A phenylalanine lies among the strands of this site on a Tir chaperone family protein from Chromobacterium, accompanied by leucines, a valine and a cysteine. The site's loops supply polar and charged side chains.

The target sequence: MPPAAARGRLLFPHPKRKTMPTPFQHAVAELCQSLSLTPPEQMDDSLFTLQVGEHAVHLSEQPARQLLMFCCLSPQQAQADASPLRQNLFSDDPLKPVIGQSAHSQDWVLWNRQPLAHCDAAALQRQLERISDCADLYCNAPEPATPSFAPQALRQQHARLHC

The binder is an antibody Fv, which starts as: VH: QVQLVQSGAEVKKPGASVKVSCKASGYTDITAQYHWVRQAPGQGLEWMGYIRIFLEEIKYNEKFRGKATMTSDTSASTAYMELSSLRSDDTAVYYCARNDGEKLYMAYWGQGTTVTVSS VL: DIVMTQSPSTLSASVGDRVTITCKASQDVYKYVAWYQQKPGKAPKLLISDASTLQSGVPSRFSGSGSGTEFTLTISSLQPDDFATYFCQQYDDYPYTFGQGTKLEIK

Predicted complex (target, then binder):
Amino acid sequence: MPPAAARGRLLFPHPKRKTMPTPFQHAVAELCQSLSLTPPEQMDDSLFTLQVGEHAVHLSEQPARQLLMFCCLSPQQAQADASPLRQNLFSDDPLKPVIGQSAHSQDWVLWNRQPLAHCDAAALQRQLERISDCADLYCNAPEPATPSFAPQALRQQHARLHC
Amino acid sequence: QVQLVQSGAEVKKPGASVKVSCKASGYTDITAQYHWVRQAPGQGLEWMGYIRIFLEEIKYNEKFRGKATMTSDTSASTAYMELSSLRSDDTAVYYCARNDGEKLYMAYWGQGTTVTVSS
Amino acid sequence: DIVMTQSPSTLSASVGDRVTITCKASQDVYKYVAWYQQKPGKAPKLLISDASTLQSGVPSRFSGSGSGTEFTLTISSLQPDDFATYFCQQYDDYPYTFGQGTKLEIK
């Protein structure tokens, strides 16, 4: 997933600032660097959002010491068939996304989670890919004889700056 | 269009509690921060903290920890702030406000809720 | 806590005047300062973010400048609608803090 990128400085705060990055901010910075992205100048200490193709993927430390990633799909995008039940079955992949539904918007919420202490850039990238791949799978794709990840509308590249 | 509608004015006696609500309408942004800001009569503005309604992530200004309790009802897109053990110097207008996208300043403001604490 | 000190506390001016309000931070807050306008009985309204970025729908006579510890809000030609109280606010570090306000009154 090549990001749309403005090439920039490393992600650590300006030298005159008093605060060291939190473990979450550091993990996000490493992920951004591995994807050739420049993070926002002012980094939230608990939430970061990354555009991956047509999907906004949100990263948060929730609960403490856990890295949560999640993505919302509108009800029109999500297929209500037995797919959520199959998706949520147990798996040897600890990053396999779980599907929930927002009570307010009825959006599907795809999420996974891993311990923050084990999140180097490769671990974060695997977590992100599981979310984006799952989101692509459950988007409004036409029902064809040949499977496709290109639904009715043309899909754009996943990674974009400026979320 | 984002709108923040707060609950109505309250008159309370010292020692009571009050719960102020802030209902967000329009587009639901599950990452948005809902801030609480107080303004005592004739005084300036004071930041009390924020909650992210849908993630239930809370940050308190430590000055108000224990006095204020922030909660939310995700299904109603509503943030709440409860003030406990009210004193006369808790008399103020309490605003809720929301950030804009990934920016941390407060772009959208509710109309304010006047809380009056008197004997 | 980062203390934001505004000056002046009260400013009297006439329609058409150029006015400047200053805000000093007790430590370096880079550009993370916003300016708000508040009229009696109303909620604050965001005018300027990131020290100098004019918000949509705000008249171009408003401008902001500064970085680090000193910030200014300027109204280039005062209009009747501009008589209000103005607050600066830093959002560089918690807790977020506001200046004490500058009341702009008609002369």

Numbering runs sequentially along each chain and follows no antibody scheme. All structures and effects on binding described here are computed predictions, not laboratory measurements. Each variant is made from the baseline, the best design so far, and compared with it.

What does heavy-chain T31->V do in CDR-H1, where the threonine rests against target L47 and H58? The variant scores level with the baseline and is set aside. Valine keeps both contacts and reaches target F70, while heavy-chain S77 meets target H104. The two side chains have similar shapes, so the hydroxyl appears dispensable.

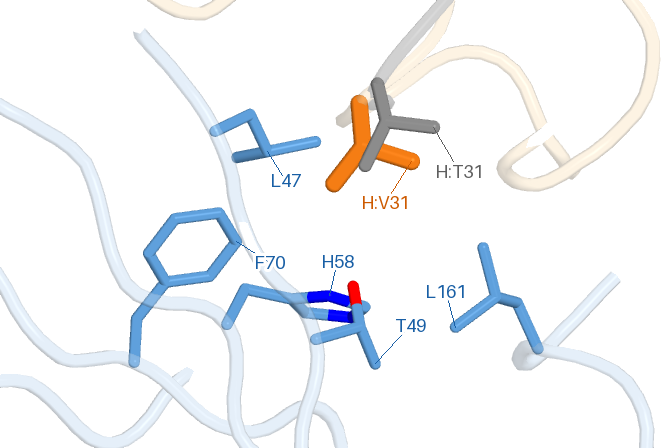
Heavy-chain T31->V, with the old side chain gray, the new one orange, and target residues including L47, H58 and F70 blue. Throughout, dashed lines are the polar contacts of just the one model drawn; some don't hold up in repeat predictions, and the text doesn't count them.

Light-chain D93, in CDR-L3, only grazes target K18. How does the longer acid of D93->E fare? The modelled interaction is about as strong as before, and aspartate stays. The pose shifts and heavy-chain T28 gains a hydrogen bond to target H104, but the glutamate finds no lasting partner. Extra reach alone apparently does not secure a salt bridge.

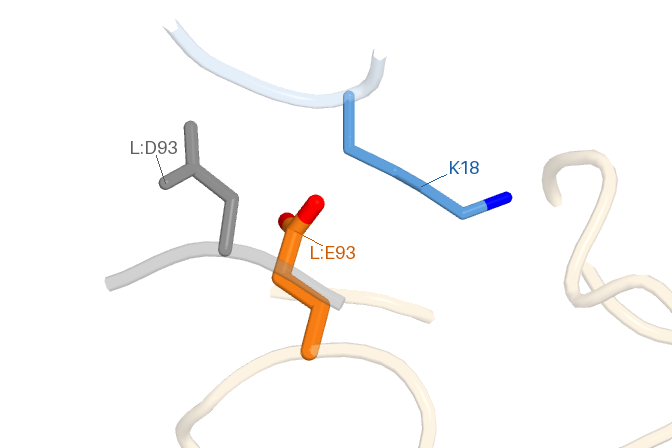
Light-chain D93->E, shown with target K18.

In CDR-L1, light-chain K31 forms a salt bridge with target E41. Does K31->R alter the prediction? Hardly at all, so the baseline stands. Arginine makes the same bridge, which suggests that either positive side chain serves this acid.

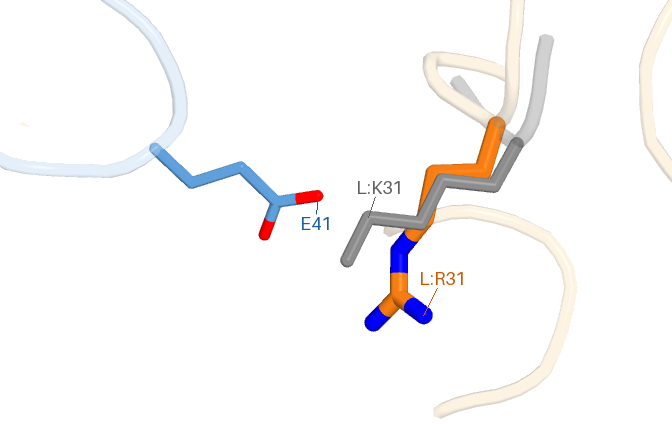
Light-chain K31->R beside target E41.

What follows from light-chain D28->Y, at a CDR-L1 position with no consistent target contact? This variant roughly ties with the baseline and is not kept. The tyrosine lies against target H14, and heavy-chain E57 is no longer close to the like charge of target D45. A contact with this loop histidine may simply be worth little.

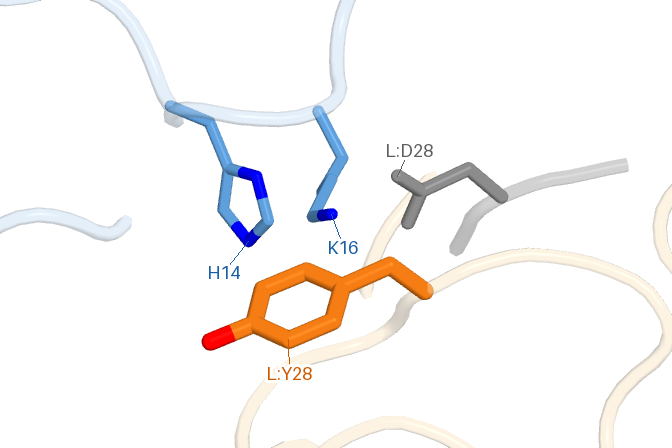
Light-chain D28->Y with target H14 and K16.

Heavy-chain E102 in CDR-H3 brushes target T49. What happens when E102->L makes it hydrophobic? Predicted binding holds steady, and glutamate remains. Leucine does settle against T49, but that small, partly polar residue probably offers little greasy surface to bury.

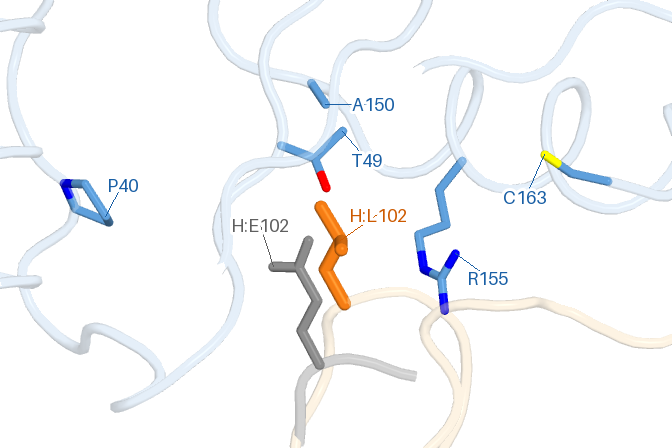
Heavy-chain E102->L among target residues including P40 and T49.

Heavy-chain R52 in CDR-H2 pairs its charge with target D44 and leans on target L47. How does an aromatic ring compare, in R52->F? The modelled interaction gets far weaker, and the change is dropped. The variant cannot be placed reliably on the target, so its contacts are unknown. The likely cause is the lost salt bridge: phenylalanine could cover a leucine, but has no charge to offer an aspartate.

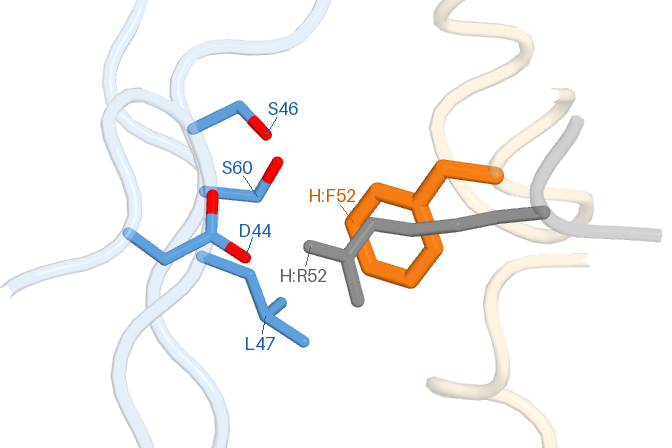
Heavy-chain R52->F laid onto the baseline's pose, with target D44, S46, L47 and S60.

Also in CDR-H2, heavy-chain E57 hydrogen-bonds to target S46 while sitting near two other acids, target D44 and D45. What is the net effect of E57->T? There is little either way, and the baseline is unchanged. Threonine only skims target Q62. Relief from charge repulsion may be offset by the loss of the hydrogen bond.

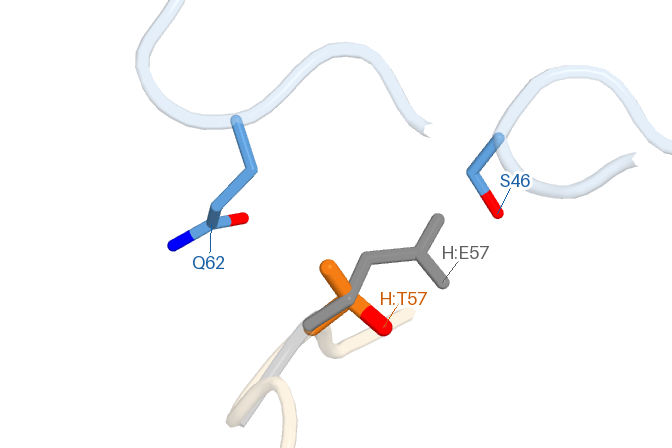
Heavy-chain E57->T with target S46 and Q62.

Light-chain Y32 in CDR-L1 touches target R17 and Q42 and hydrogen-bonds to the Q42 backbone. Where does Y32->W rank? It scores above the baseline and takes its place. Tryptophan gives up the hydrogen bond and the R17 contact to lie across target E41 and Q42, while heavy-chain F54 gains contact with target V109. The broader ring plausibly covers this loop well enough to outweigh those losses.

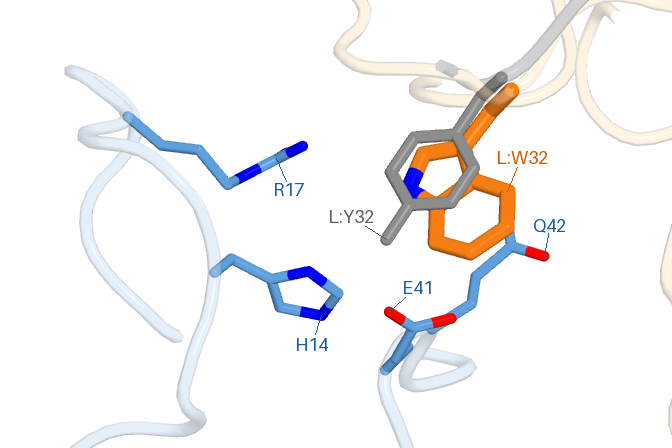
Light-chain Y32->W with target H14, R17, E41 and Q42.

What comes of heavy-chain L55->H in CDR-H2, where leucine contacts target F70 and has a backbone hydrogen bond with target Q62? The two designs score alike, so leucine is retained. Histidine sits against both residues and hydrogen-bonds to target S60, while light-chain Y30 loses contact with target H14. This looks like an even exchange of interactions.

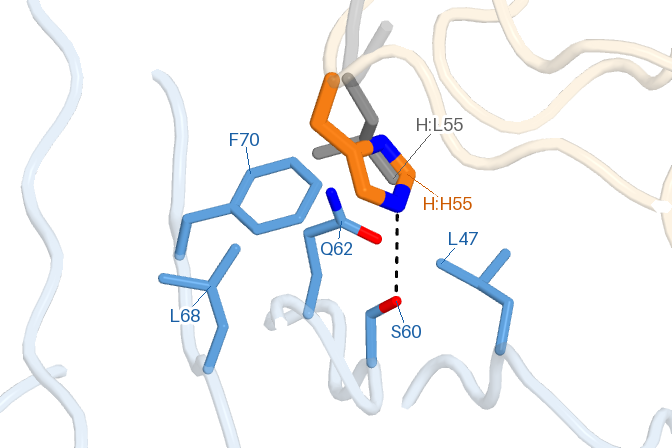
Heavy-chain L55->H with target residues including S60, Q62 and F70.

Heavy-chain M106 in CDR-H3 has no regular partner on the target. What does M106->I do? The modelled interaction gets stronger, and the change is carried forward. Isoleucine has no such partner either, so the contacts do not explain the result. A branched, less flexible side chain might steady the loop, but that is conjecture.

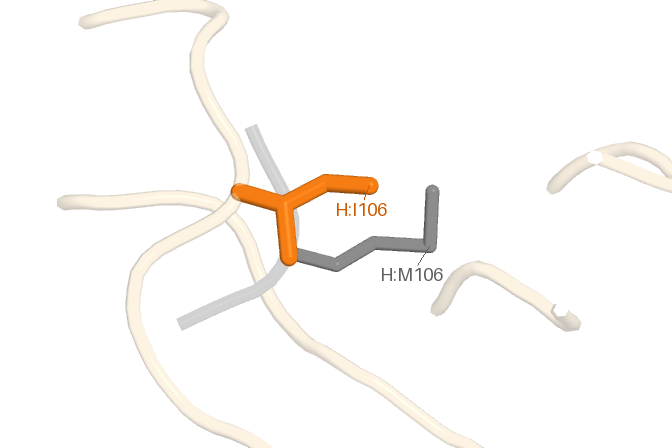
Heavy-chain M106->I, with no target residue near enough to draw.

Light-chain Y30 in CDR-L1 rests on target H14 and hydrogen-bonds to target E41. How does the design respond to Y30->S? It scores about the same, and tyrosine stays. Serine makes no stable target contact, the pose moves, and light-chain D92 loses its salt bridge with target R17. Either these contacts contribute little or the new pose compensates for them.

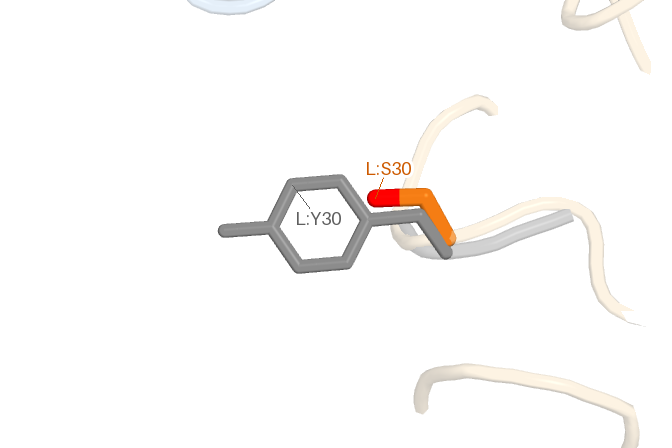
Light-chain Y30->S, with the old binder laid onto the new pose and no target residue close enough to show.

In CDR-L3, light-chain Y91 holds target Q42 through both packing and a backbone hydrogen bond. What does a positive charge bring, in Y91->R? This variant scores below the baseline and is discarded. Arginine does not engage the target consistently. Target D45 loses its salt bridge with heavy-chain K59 and instead touches and hydrogen-bonds to light-chain Y94. That replacement seems too little to repay the lost bridge and the lost hold on Q42.

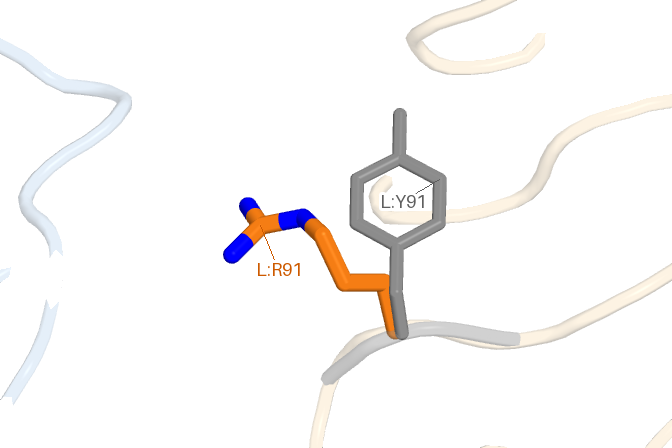
Light-chain Y91->R, with the old binder overlaid on the new pose and no target residue within drawing range.

Heavy-chain I30 in CDR-H1 sits against target F70 and C72. How does the bulkier side chain of I30->Y fare there? The modelled interaction strengthens, making this variant the baseline. Tyrosine keeps both contacts, presses against target D107, and hydrogen-bonds to target S105 and D107. Heavy-chain F54 also gains contact with F70. Tyrosine probably suits the spot because its ring covers the hydrophobic patch while its hydroxyl reaches the polar rim.

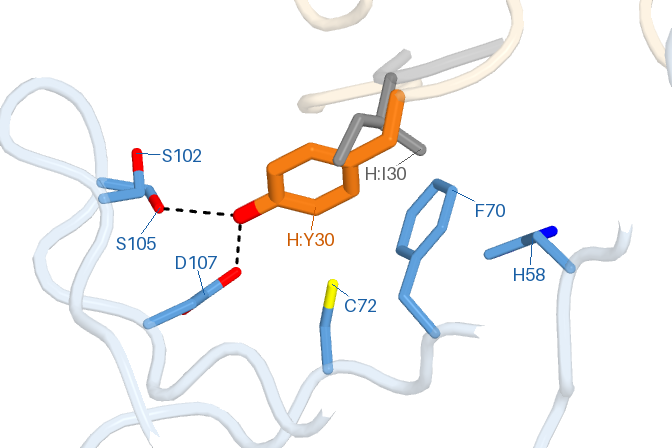
Heavy-chain I30->Y with target residues including F70, C72, S105 and D107.

Heavy-chain F54 in CDR-H2 now lies on target F70 and V109. What results from F54->V, a smaller hydrophobic residue? The modelled interaction gets weaker, so phenylalanine is kept. Valine maintains neither contact, and heavy-chain S77 parts from target H104. Presumably it is too short to span the gap that the ring fills.

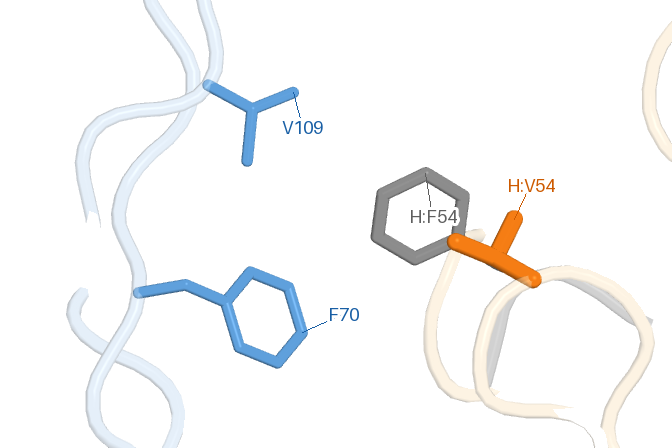
Heavy-chain F54->V with target F70 and V109.

The best design overall combines light-chain Y32->W with heavy-chain M106->I and I30->Y. It scores far above the start, and its interface is predicted with confidence.

Its sequence: VH: QVQLVQSGAEVKKPGASVKVSCKASGYTDYTAQYHWVRQAPGQGLEWMGYIRIFLEEIKYNEKFRGKATMTSDTSASTAYMELSSLRSDDTAVYYCARNDGEKLYIAYWGQGTTVTVSS VL: DIVMTQSPSTLSASVGDRVTITCKASQDVYKWVAWYQQKPGKAPKLLISDASTLQSGVPSRFSGSGSGTEFTLTISSLQPDDFATYFCQQYDDYPYTFGQGTKLEIK

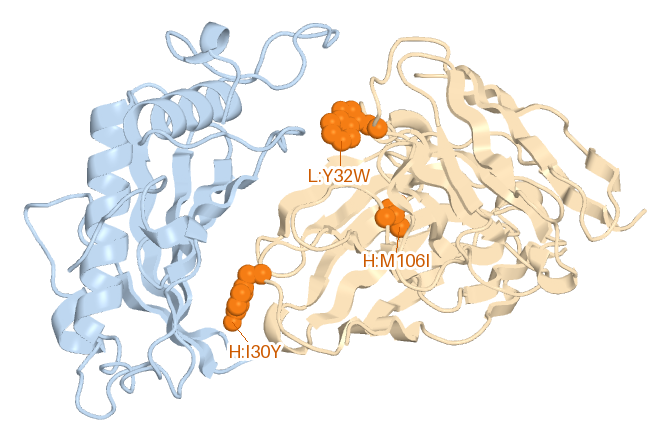
The whole final complex, with the target pale blue, the binder pale orange, and the side chains from light-chain Y32->W and heavy-chain M106->I and I30->Y as orange spheres.

Against this target, the predictions favor aromatic cover in two places, together with a charged anchor. On the strands around target F70, they prefer tyrosine at heavy-chain 30, where it also bonds to target S105 and D107, and phenylalanine at heavy-chain 54. Around target E41 and Q42, they prefer tryptophan at light-chain 32 and tyrosine at light-chain 91. The anchor is heavy-chain R52, paired with target D44, and its replacement by phenylalanine causes the largest predicted loss. Isoleucine is favored over methionine at heavy-chain 106, for reasons the contacts do not reveal.

Heavy-chain 31, 55, 57 and 102 and light-chain 28, 30, 31 and 93 each tolerate the one alternative tried, so an added contact does not by itself mean stronger predicted binding. The changes to avoid are trading the charge at heavy-chain 52 for a hydrophobic ring, shrinking heavy-chain 54, and putting arginine in place of the ring at light-chain 91.